Researcher: An aspartate sits between two valines on a strand of our target, the aldehyde-activating protein of Pseudoalteromonas xiamenensis. What should a nanobody place against it?

Target: MEARCHCKNISIRIDHRPSQLTSCNCSFCYRIGALWGYFEPHEVDVYVEDKTAAGAYCHGDMYIRFHHCSSCGCTTHYTMTDKSQKQKVAVNFRMVGSALCDDIEVKLFDGANRSGFVR

Starting nanobody: QVQLVESGGGSAQPGGSLRLSCAVSGSTDNINRMGWFRQAPGKQRELVARITRVYNGTNYADSVKGRFTISRDNGWNTVYLQSNSLKPEDSAVYYCNVRRWVKRSGSFPEYWGQGTQVTVSS

In silico complex, binder last:
Amino acid sequence: MEARCHCKNISIRIDHRPSQLTSCNCSFCYRIGALWGYFEPHEVDVYVEDKTAAGAYCHGDMYIRFHHCSSCGCTTHYTMTDKSQKQKVAVNFRMVGSALCDDIEVKLFDGANRSGFVR
Amino acid sequence: QVQLVESGGGSAQPGGSLRLSCAVSGSTDNINRMGWFRQAPGKQRELVARITRVYNGTNYADSVKGRFTISRDNGWNTVYLQSNSLKPEDSAVYYCNVRRWVKRSGSFPEYWGQGTQVTVSS
Repeated sequence: MEARCHCKNISIRIDHRPSQLTSCNCSFCYRIGALWGYFEPHEVDVYVEDKTAAGAYCHGDMYIRFHHCSSCGCTTHYTMTDKSQKQKVAVNFRMVGSALCDDIEVKLFDGANRSGFVR
Repeated sequence: QVQLVESGGGSAQPGGSLRLSCAVSGSTDNINRMGWFRQAPGKQRELVARITRVYNGTNYADSVKGRFTISRDNGWNTVYLQSNSLKPEDSAVYYCNVRRWVKRSGSFPEYWGQGTQVTVSS
């Protein structure tokens, strides 16, 4: 399955459909309205047509690098920085067609209060 | 078109080593993934090792972890498989696989080599 930012500068291929998506309420994730699907790095391919119109944002503990298109403003995915021992890629399923997301269970994660998954 | 040519196969004794290489030619821009698969007679083709350009992700089959190492050149035109501590169970035809971005189609097609035989004596 494939994900793209609105202007198509960033294209992502995902090897398999996730069984669930995560909606995290931490300060940044809440503001961008992200729905995270989690993958191993080898399960995701990313292409950027114009690298000068792609950026990344790190904040807080600097464990996570959020990638975005500077042209259309979409946050497409995040990766782990070298400060993290984990290797994963999170794809923002807002970049996938809405009909495909409607069929996937969304679990709420309370990142703001460090409470973990809530129902 | 993309062409993949495997080399470095052959015969080895148990405990020996082989280094496989795969040269990628033709339309080689925007290669995002390279990997090695293998197929023994009467068995299905299985993943051996894979490396991705983005985030430098690697994946190994459990049967080869700690013994095999995937690597590539800086230009992503060649992928290698260093195969150490070889066992008779590693005998198979080894296939190179790549995935690239093709702007015209807006897709990530895959390409396969013709294979190279690895034989580990019992």

Modeller: Every structure and outcome here is computed, with nothing measured in a lab. Numbering is sequential along each chain, not by an antibody scheme, and residues are the binder's unless I assign them to the target.

Researcher: R33K+Y55A would impair recognition of the target. True?

Modeller: Not true; predicted recognition improves greatly. The starting nanobody has no reliable placement. Now Lys33 in CDR1 forms a salt bridge with target Asp45 and a hydrogen bond to the target's His42 backbone, despite the like charge of target Arg13 nearby. Ala55 in CDR2 rests against target Pro41 and Thr79. Removing tyrosine may make room, but either mutation could be responsible. This becomes the baseline.

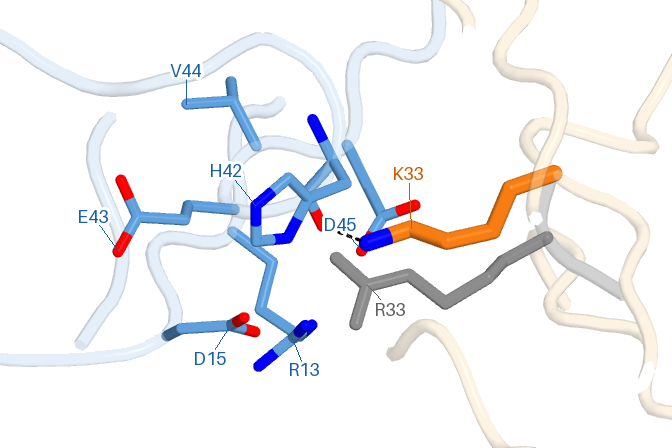
R33K near target Arg13, His42 and Asp45, with the old side chain gray, the new one orange and target residues blue. Throughout, dashed lines are the polar contacts of just the one model drawn; the text follows the consensus of the predictions, so the two can differ.

Researcher: Is complex formation favoured or disfavoured by R99A+W101R+F108Y?

Modeller: Strongly disfavoured in the prediction, with no convincing complex left. In the baseline's CDR3, Arg99 pairs with target Asp45, while Trp101 and Phe108 cover target Ser11 and Tyr47. This variant removes a salt bridge and alters both aromatics, so the cause is unresolved.

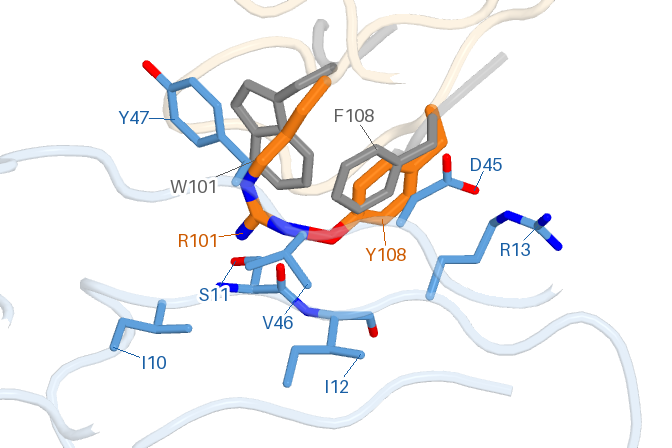
F108Y and W101R laid onto the baseline pose, beside target Ser11, Arg13 and Tyr47.

Researcher: Consider R50L+F108Y. Does it raise, lower or preserve binding?

Modeller: It roughly preserves predicted binding. Arg50 in CDR2 hydrogen-bonds to target His42, which leucine only grazes. Tyr108 keeps just target Arg13 from phenylalanine's broad footprint, but Trp101 picks up target Glu2, Ile12 and Arg13, perhaps compensating. The baseline stays.

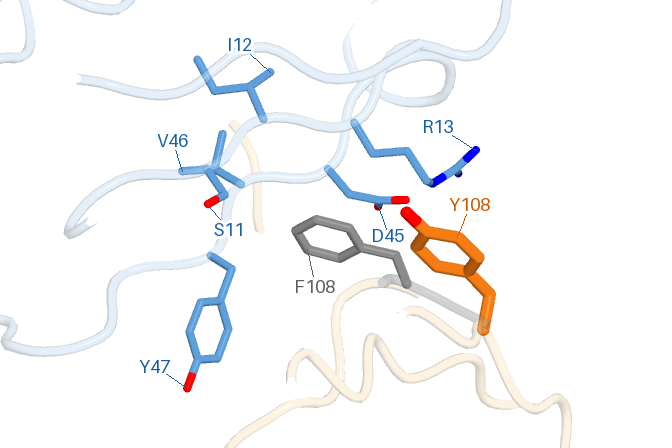
F108Y beside target Ser11, Arg13, Asp45 and Tyr47.

Researcher: Is K33R+T52N+W101F likely to strengthen binding?

Modeller: No, it is predicted to be about neutral. Arg33 adds a salt bridge to target Asp15, and Asn52 in CDR2 adds hydrogen bonds to the target backbone at Pro41, His42 and Val44. Phe101 keeps tryptophan's partners. The new polar bonds may only repay the cost of displacing water. Nothing carries forward.

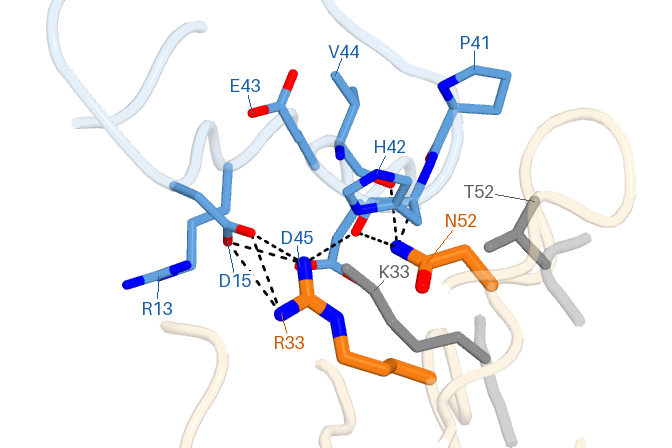
K33R and T52N with target Asp15, Pro41, His42, Val44 and Asp45.

Researcher: W101R+F108Y would impair recognition. True?

Modeller: True, modelled recognition suffers badly, and the nanobody has no dependable position even with Arg99 retained. Since F108Y is tolerated alongside R50L, suspicion falls on trading tryptophan's ring, against target Ser11 and Tyr47, for a positive charge. The mutations could also hurt jointly, and both are dropped.

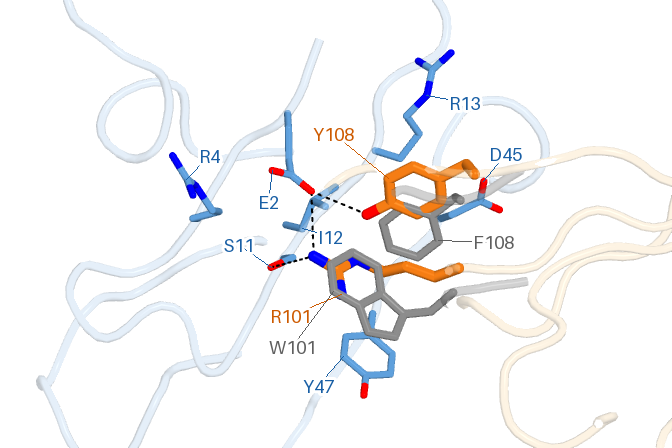
F108Y and W101R near target Arg4, Ser11, Arg13 and Tyr47.

Researcher: Does K33Y+K103Y favour or disfavour complex formation?

Modeller: It heavily disfavours the predicted complex, leaving no trustworthy arrangement. In the baseline, Lys33 pairs with target Asp45, and Lys103 in CDR3 with target Glu49. Tyrosines can supply neither salt bridge and add bulk, either of which might explain the loss. Both lysines stay.

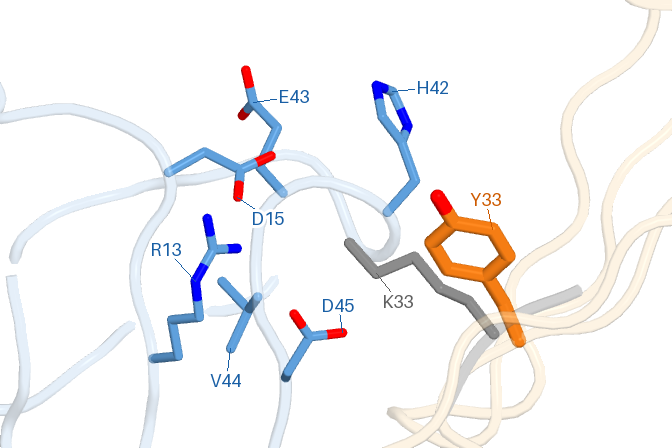
K33Y beside target Arg13, His42 and Asp45.

Researcher: Take K33F+G57L+T58S. Is binding raised, lowered or preserved?

Modeller: Predicted binding is sharply lowered, with no settled pose. Phenylalanine cannot make Lys33's polar bonds. In CDR2, Gly57 skims target Pro41 and Gln87, and Thr58 bonds to that glutamine through its backbone, as serine could in principle. A ring at 33 may fit poorly, though it is not tested alone. The baseline holds.

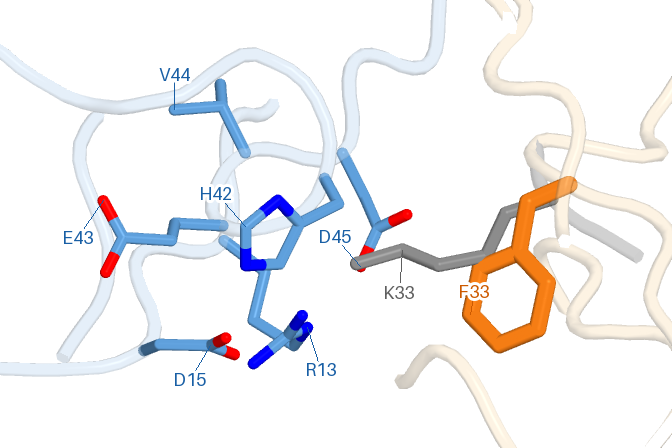
K33F near target Arg13, His42 and Asp45.

Researcher: Is N32R+R50Y+A55G likely to strengthen binding?

Modeller: No, it is expected to weaken it greatly, and no credible complex emerges. In the baseline, which stands, Asn32 in CDR1 touches target Asp45 and hydrogen-bonds to the target's Val46 backbone. Arginine may be too long there. Meanwhile, tyrosine replaces Arg50 against target His42, and glycine removes Ala55's methyl group.

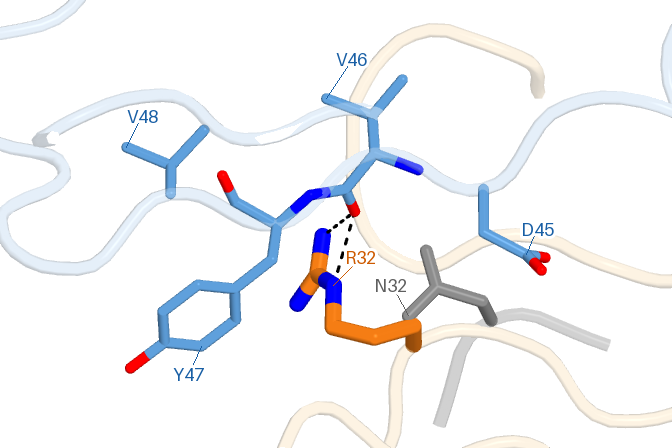
N32R beside target Asp45, Val46 and Tyr47.

Researcher: N32V+T52V+V54F would impair recognition. True?

Modeller: Not true; computed recognition improves. Val54 in CDR2 touches target Val46 and Val89, and phenylalanine extends that to target Val44 and Thr79. Val32 exchanges asparagine's hydrogen bond for contact with target Tyr47, while Val52 still meets target His42. Broader nonpolar packing plausibly outweighs the losses, which include Arg50's hydrogen bond. All three mutations join the baseline.

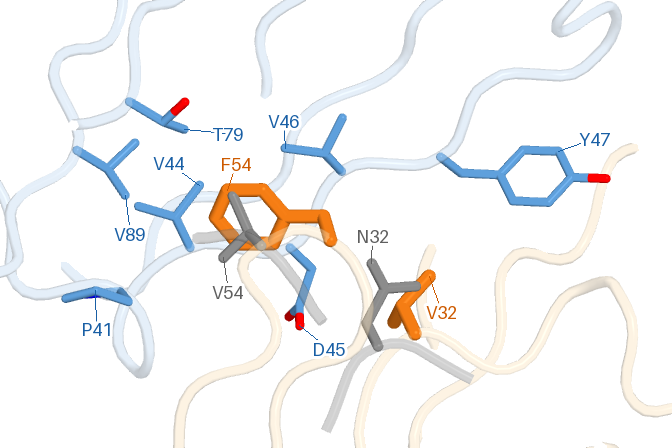
V54F and N32V with target Val44, Val46, Tyr47, Thr79 and Val89.

Researcher: Is complex formation favoured or disfavoured by V32S+K103R?

Modeller: Greatly disfavoured, as modelled. Ser32 gains a hydrogen bond to target Asp45 but loses target Tyr47. Arg103 keeps the salt bridge to target Glu49 without lysine's packing, and the backbone bond from Gly106 to target Arg4 disappears. These modest losses may add up, but hardly explain so large a drop. Neither mutation is kept.

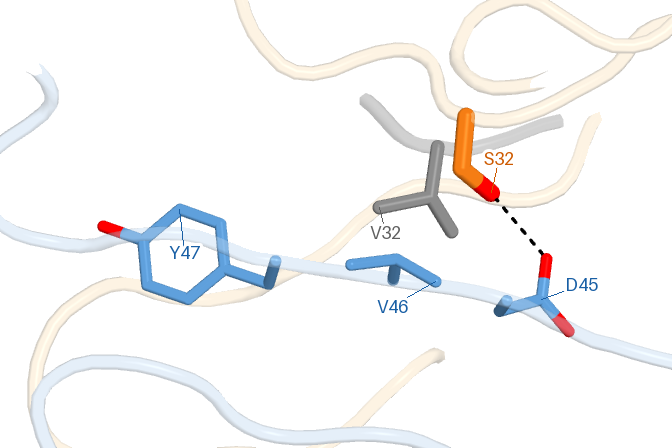
V32S beside target Asp45, Val46 and Tyr47.

Researcher: Consider V32W+R50H+W101Q. Does it raise, lower or preserve binding?

Modeller: It lowers predicted binding severely, leaving the placement uncertain. Val32 and Trp101 both lie against target Tyr47, so tryptophan may crowd the first position while glutamine strips aromatic surface from the second. Arg50 only brushes target His42, making it a less obvious cause. The baseline is unchanged.

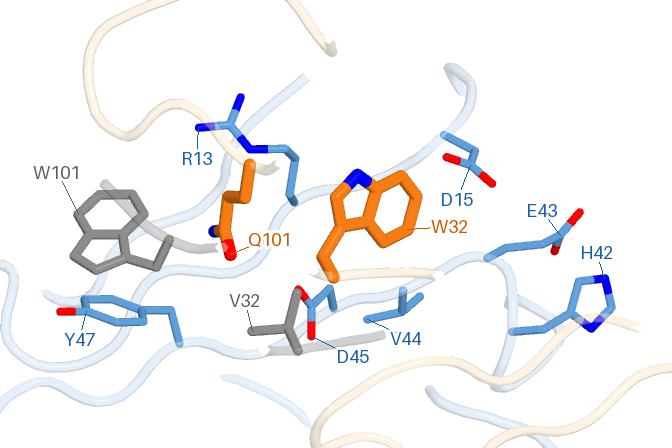
V32W and W101Q with target Arg13, Asp45 and Tyr47.

Researcher: Is G106L+S107D likely to strengthen binding?

Modeller: No, expected binding is much weaker. In CDR3, Leu106 loses glycine's backbone hydrogen bond to target Arg4, and Asp107 finds no lasting partner where serine has only glancing ones. Despite new contacts elsewhere, Phe54 also leaves target Val44 and Val89. Glycine may permit a loop shape that seats the whole interface. We discard both mutations.

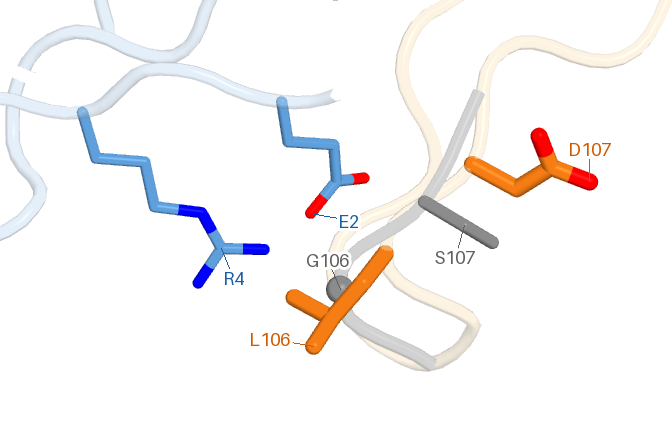
G106L and S107D near target Glu2 and Arg4.

Researcher: V32P+R50W+A55L would impair recognition. True?

Modeller: True, predicted recognition declines. Trp50 gains packing against target His42, and Leu55 reaches target Pro41, Val44, Val46 and Val89. However, Phe54 loses those same valines, and Pro32 gives up target Tyr47. Leucine seems to compete with its neighbour for one hydrophobic patch. The baseline remains.

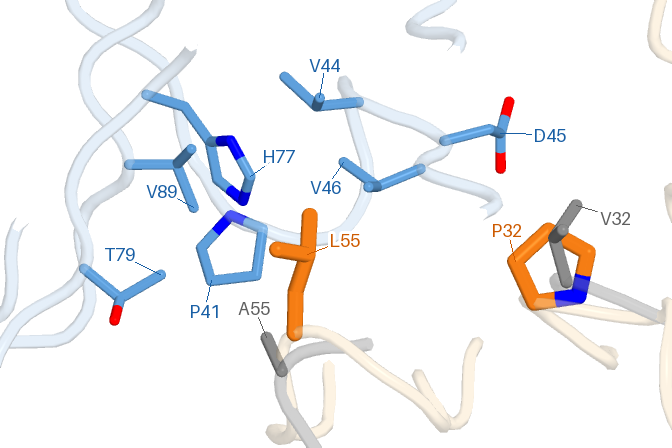
A55L and V32P with target Pro41, Val44, Asp45, Val46 and Val89.

Researcher: Does G57R+F108Y favour or disfavour complex formation?

Modeller: It strongly disfavours it in the prediction, and no reliable pose survives. Gly57 has no steady partner, whereas Phe108 spans target Ser11, Ile12, Arg13, Asp45 and Tyr47. An added hydroxyl could disturb that fit, but given its earlier tolerance, Arg57 or the combination may be responsible. Neither is retained.

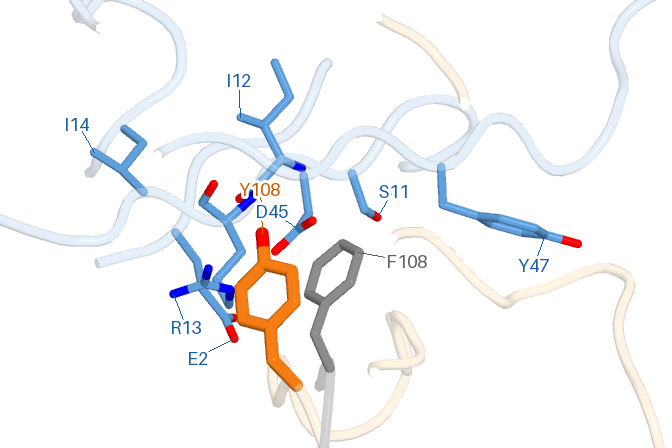
F108Y laid onto the baseline pose, with target Ser11, Ile12, Arg13, Asp45 and Tyr47.

Researcher: Take K33R+F108I. Is binding raised, lowered or preserved?

Modeller: Modelled binding is lowered, and the pose shifts. Arg33 maintains the salt bridge to target Asp45, but Ile108 holds only target Arg13 and Asp45. Trp101 takes over some of phenylalanine's partners, while Val32 loses target Tyr47. A branched side chain probably covers these strands less well than a flat ring. We keep the baseline.

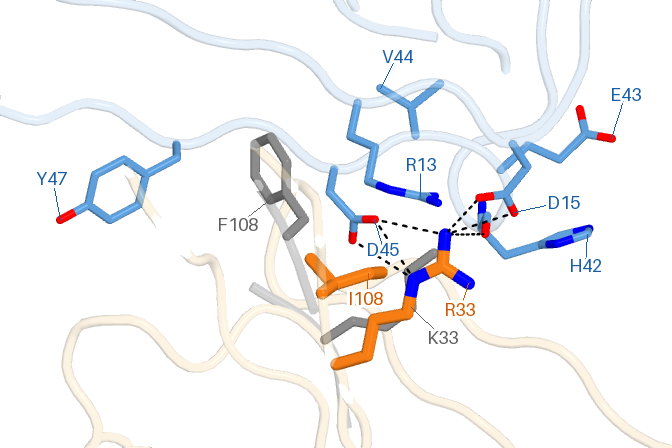
K33R and F108I near target Arg13, His42, Asp45 and Tyr47.

Researcher: Is K33Q+G57Y likely to strengthen binding?

Modeller: Yes, predicted binding strengthens. Tyr57 lies against target Pro41, His42 and Gln87, where glycine offers no steady contact, and Phe54 adds target Asp45. Gln33 makes only faint contact, giving up lysine's salt bridge and hydrogen bond but also removing a positive charge beside target Arg13. New packing, relieved repulsion or both could account for the gain. Both mutations enter the baseline.

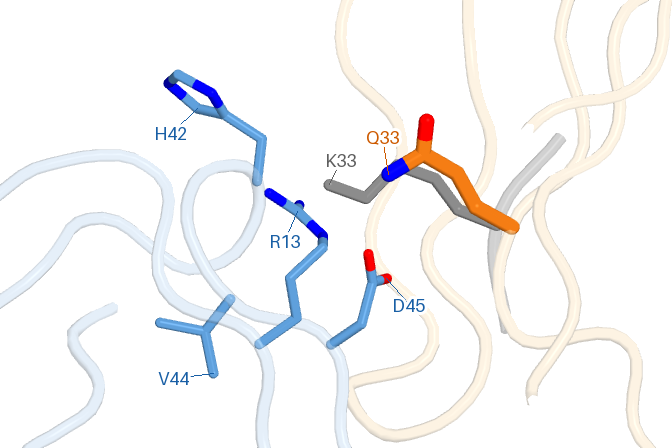
K33Q beside target Arg13, His42, Val44 and Asp45.

Researcher: Which design is best overall?

Modeller: The one carrying N32V+R33Q+T52V+V54F+Y55A+G57Y relative to the start. It has a confidently modelled interface and far better predicted binding.

Its sequence: QVQLVESGGGSAQPGGSLRLSCAVSGSTDNIVQMGWFRQAPGKQRELVARIVRFANYTNYADSVKGRFTISRDNGWNTVYLQSNSLKPEDSAVYYCNVRRWVKRSGSFPEYWGQGTQVTVSS

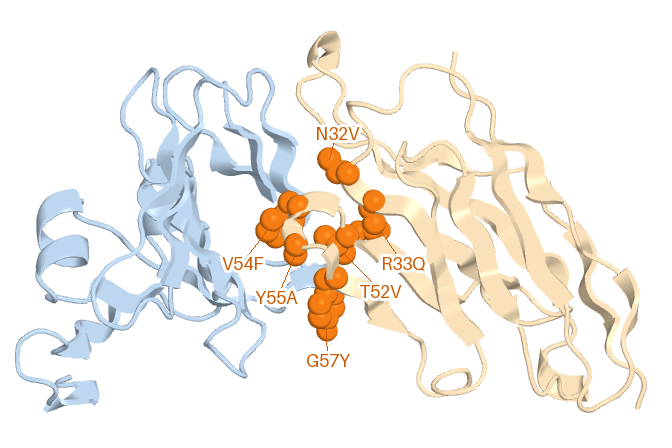
The whole final complex, with the target pale blue, the binder pale orange and side chains that differ from the start as orange spheres.

Researcher: So what does this target want from a binder?

Modeller: The predictions favour aromatic and nonpolar coverage. In CDR2, Phe54 covers target Val44, Val46 and Val89, while Tyr57, Val52 and Asn59 gather around target His42. In CDR1, Asn30 and compact Val32 meet target Tyr47. In CDR3, rings at 101 and 108 span the strands carrying target Ser11 and Tyr47. Polar anchors complete the interface: Arg99 with target Asp45, Lys103 with target Glu49, and the Gly106 backbone with target Arg4. Position 33 needs no salt bridge, at least alongside Tyr57.

The predictions disfavour variants with rings at 33, very large or polar replacements for Val32, bulk at 55 beside Phe54, lost aromatics at 101 or 108, or larger residues at 106 and 107. Because the mutations come in groups, each single-position preference remains an inference.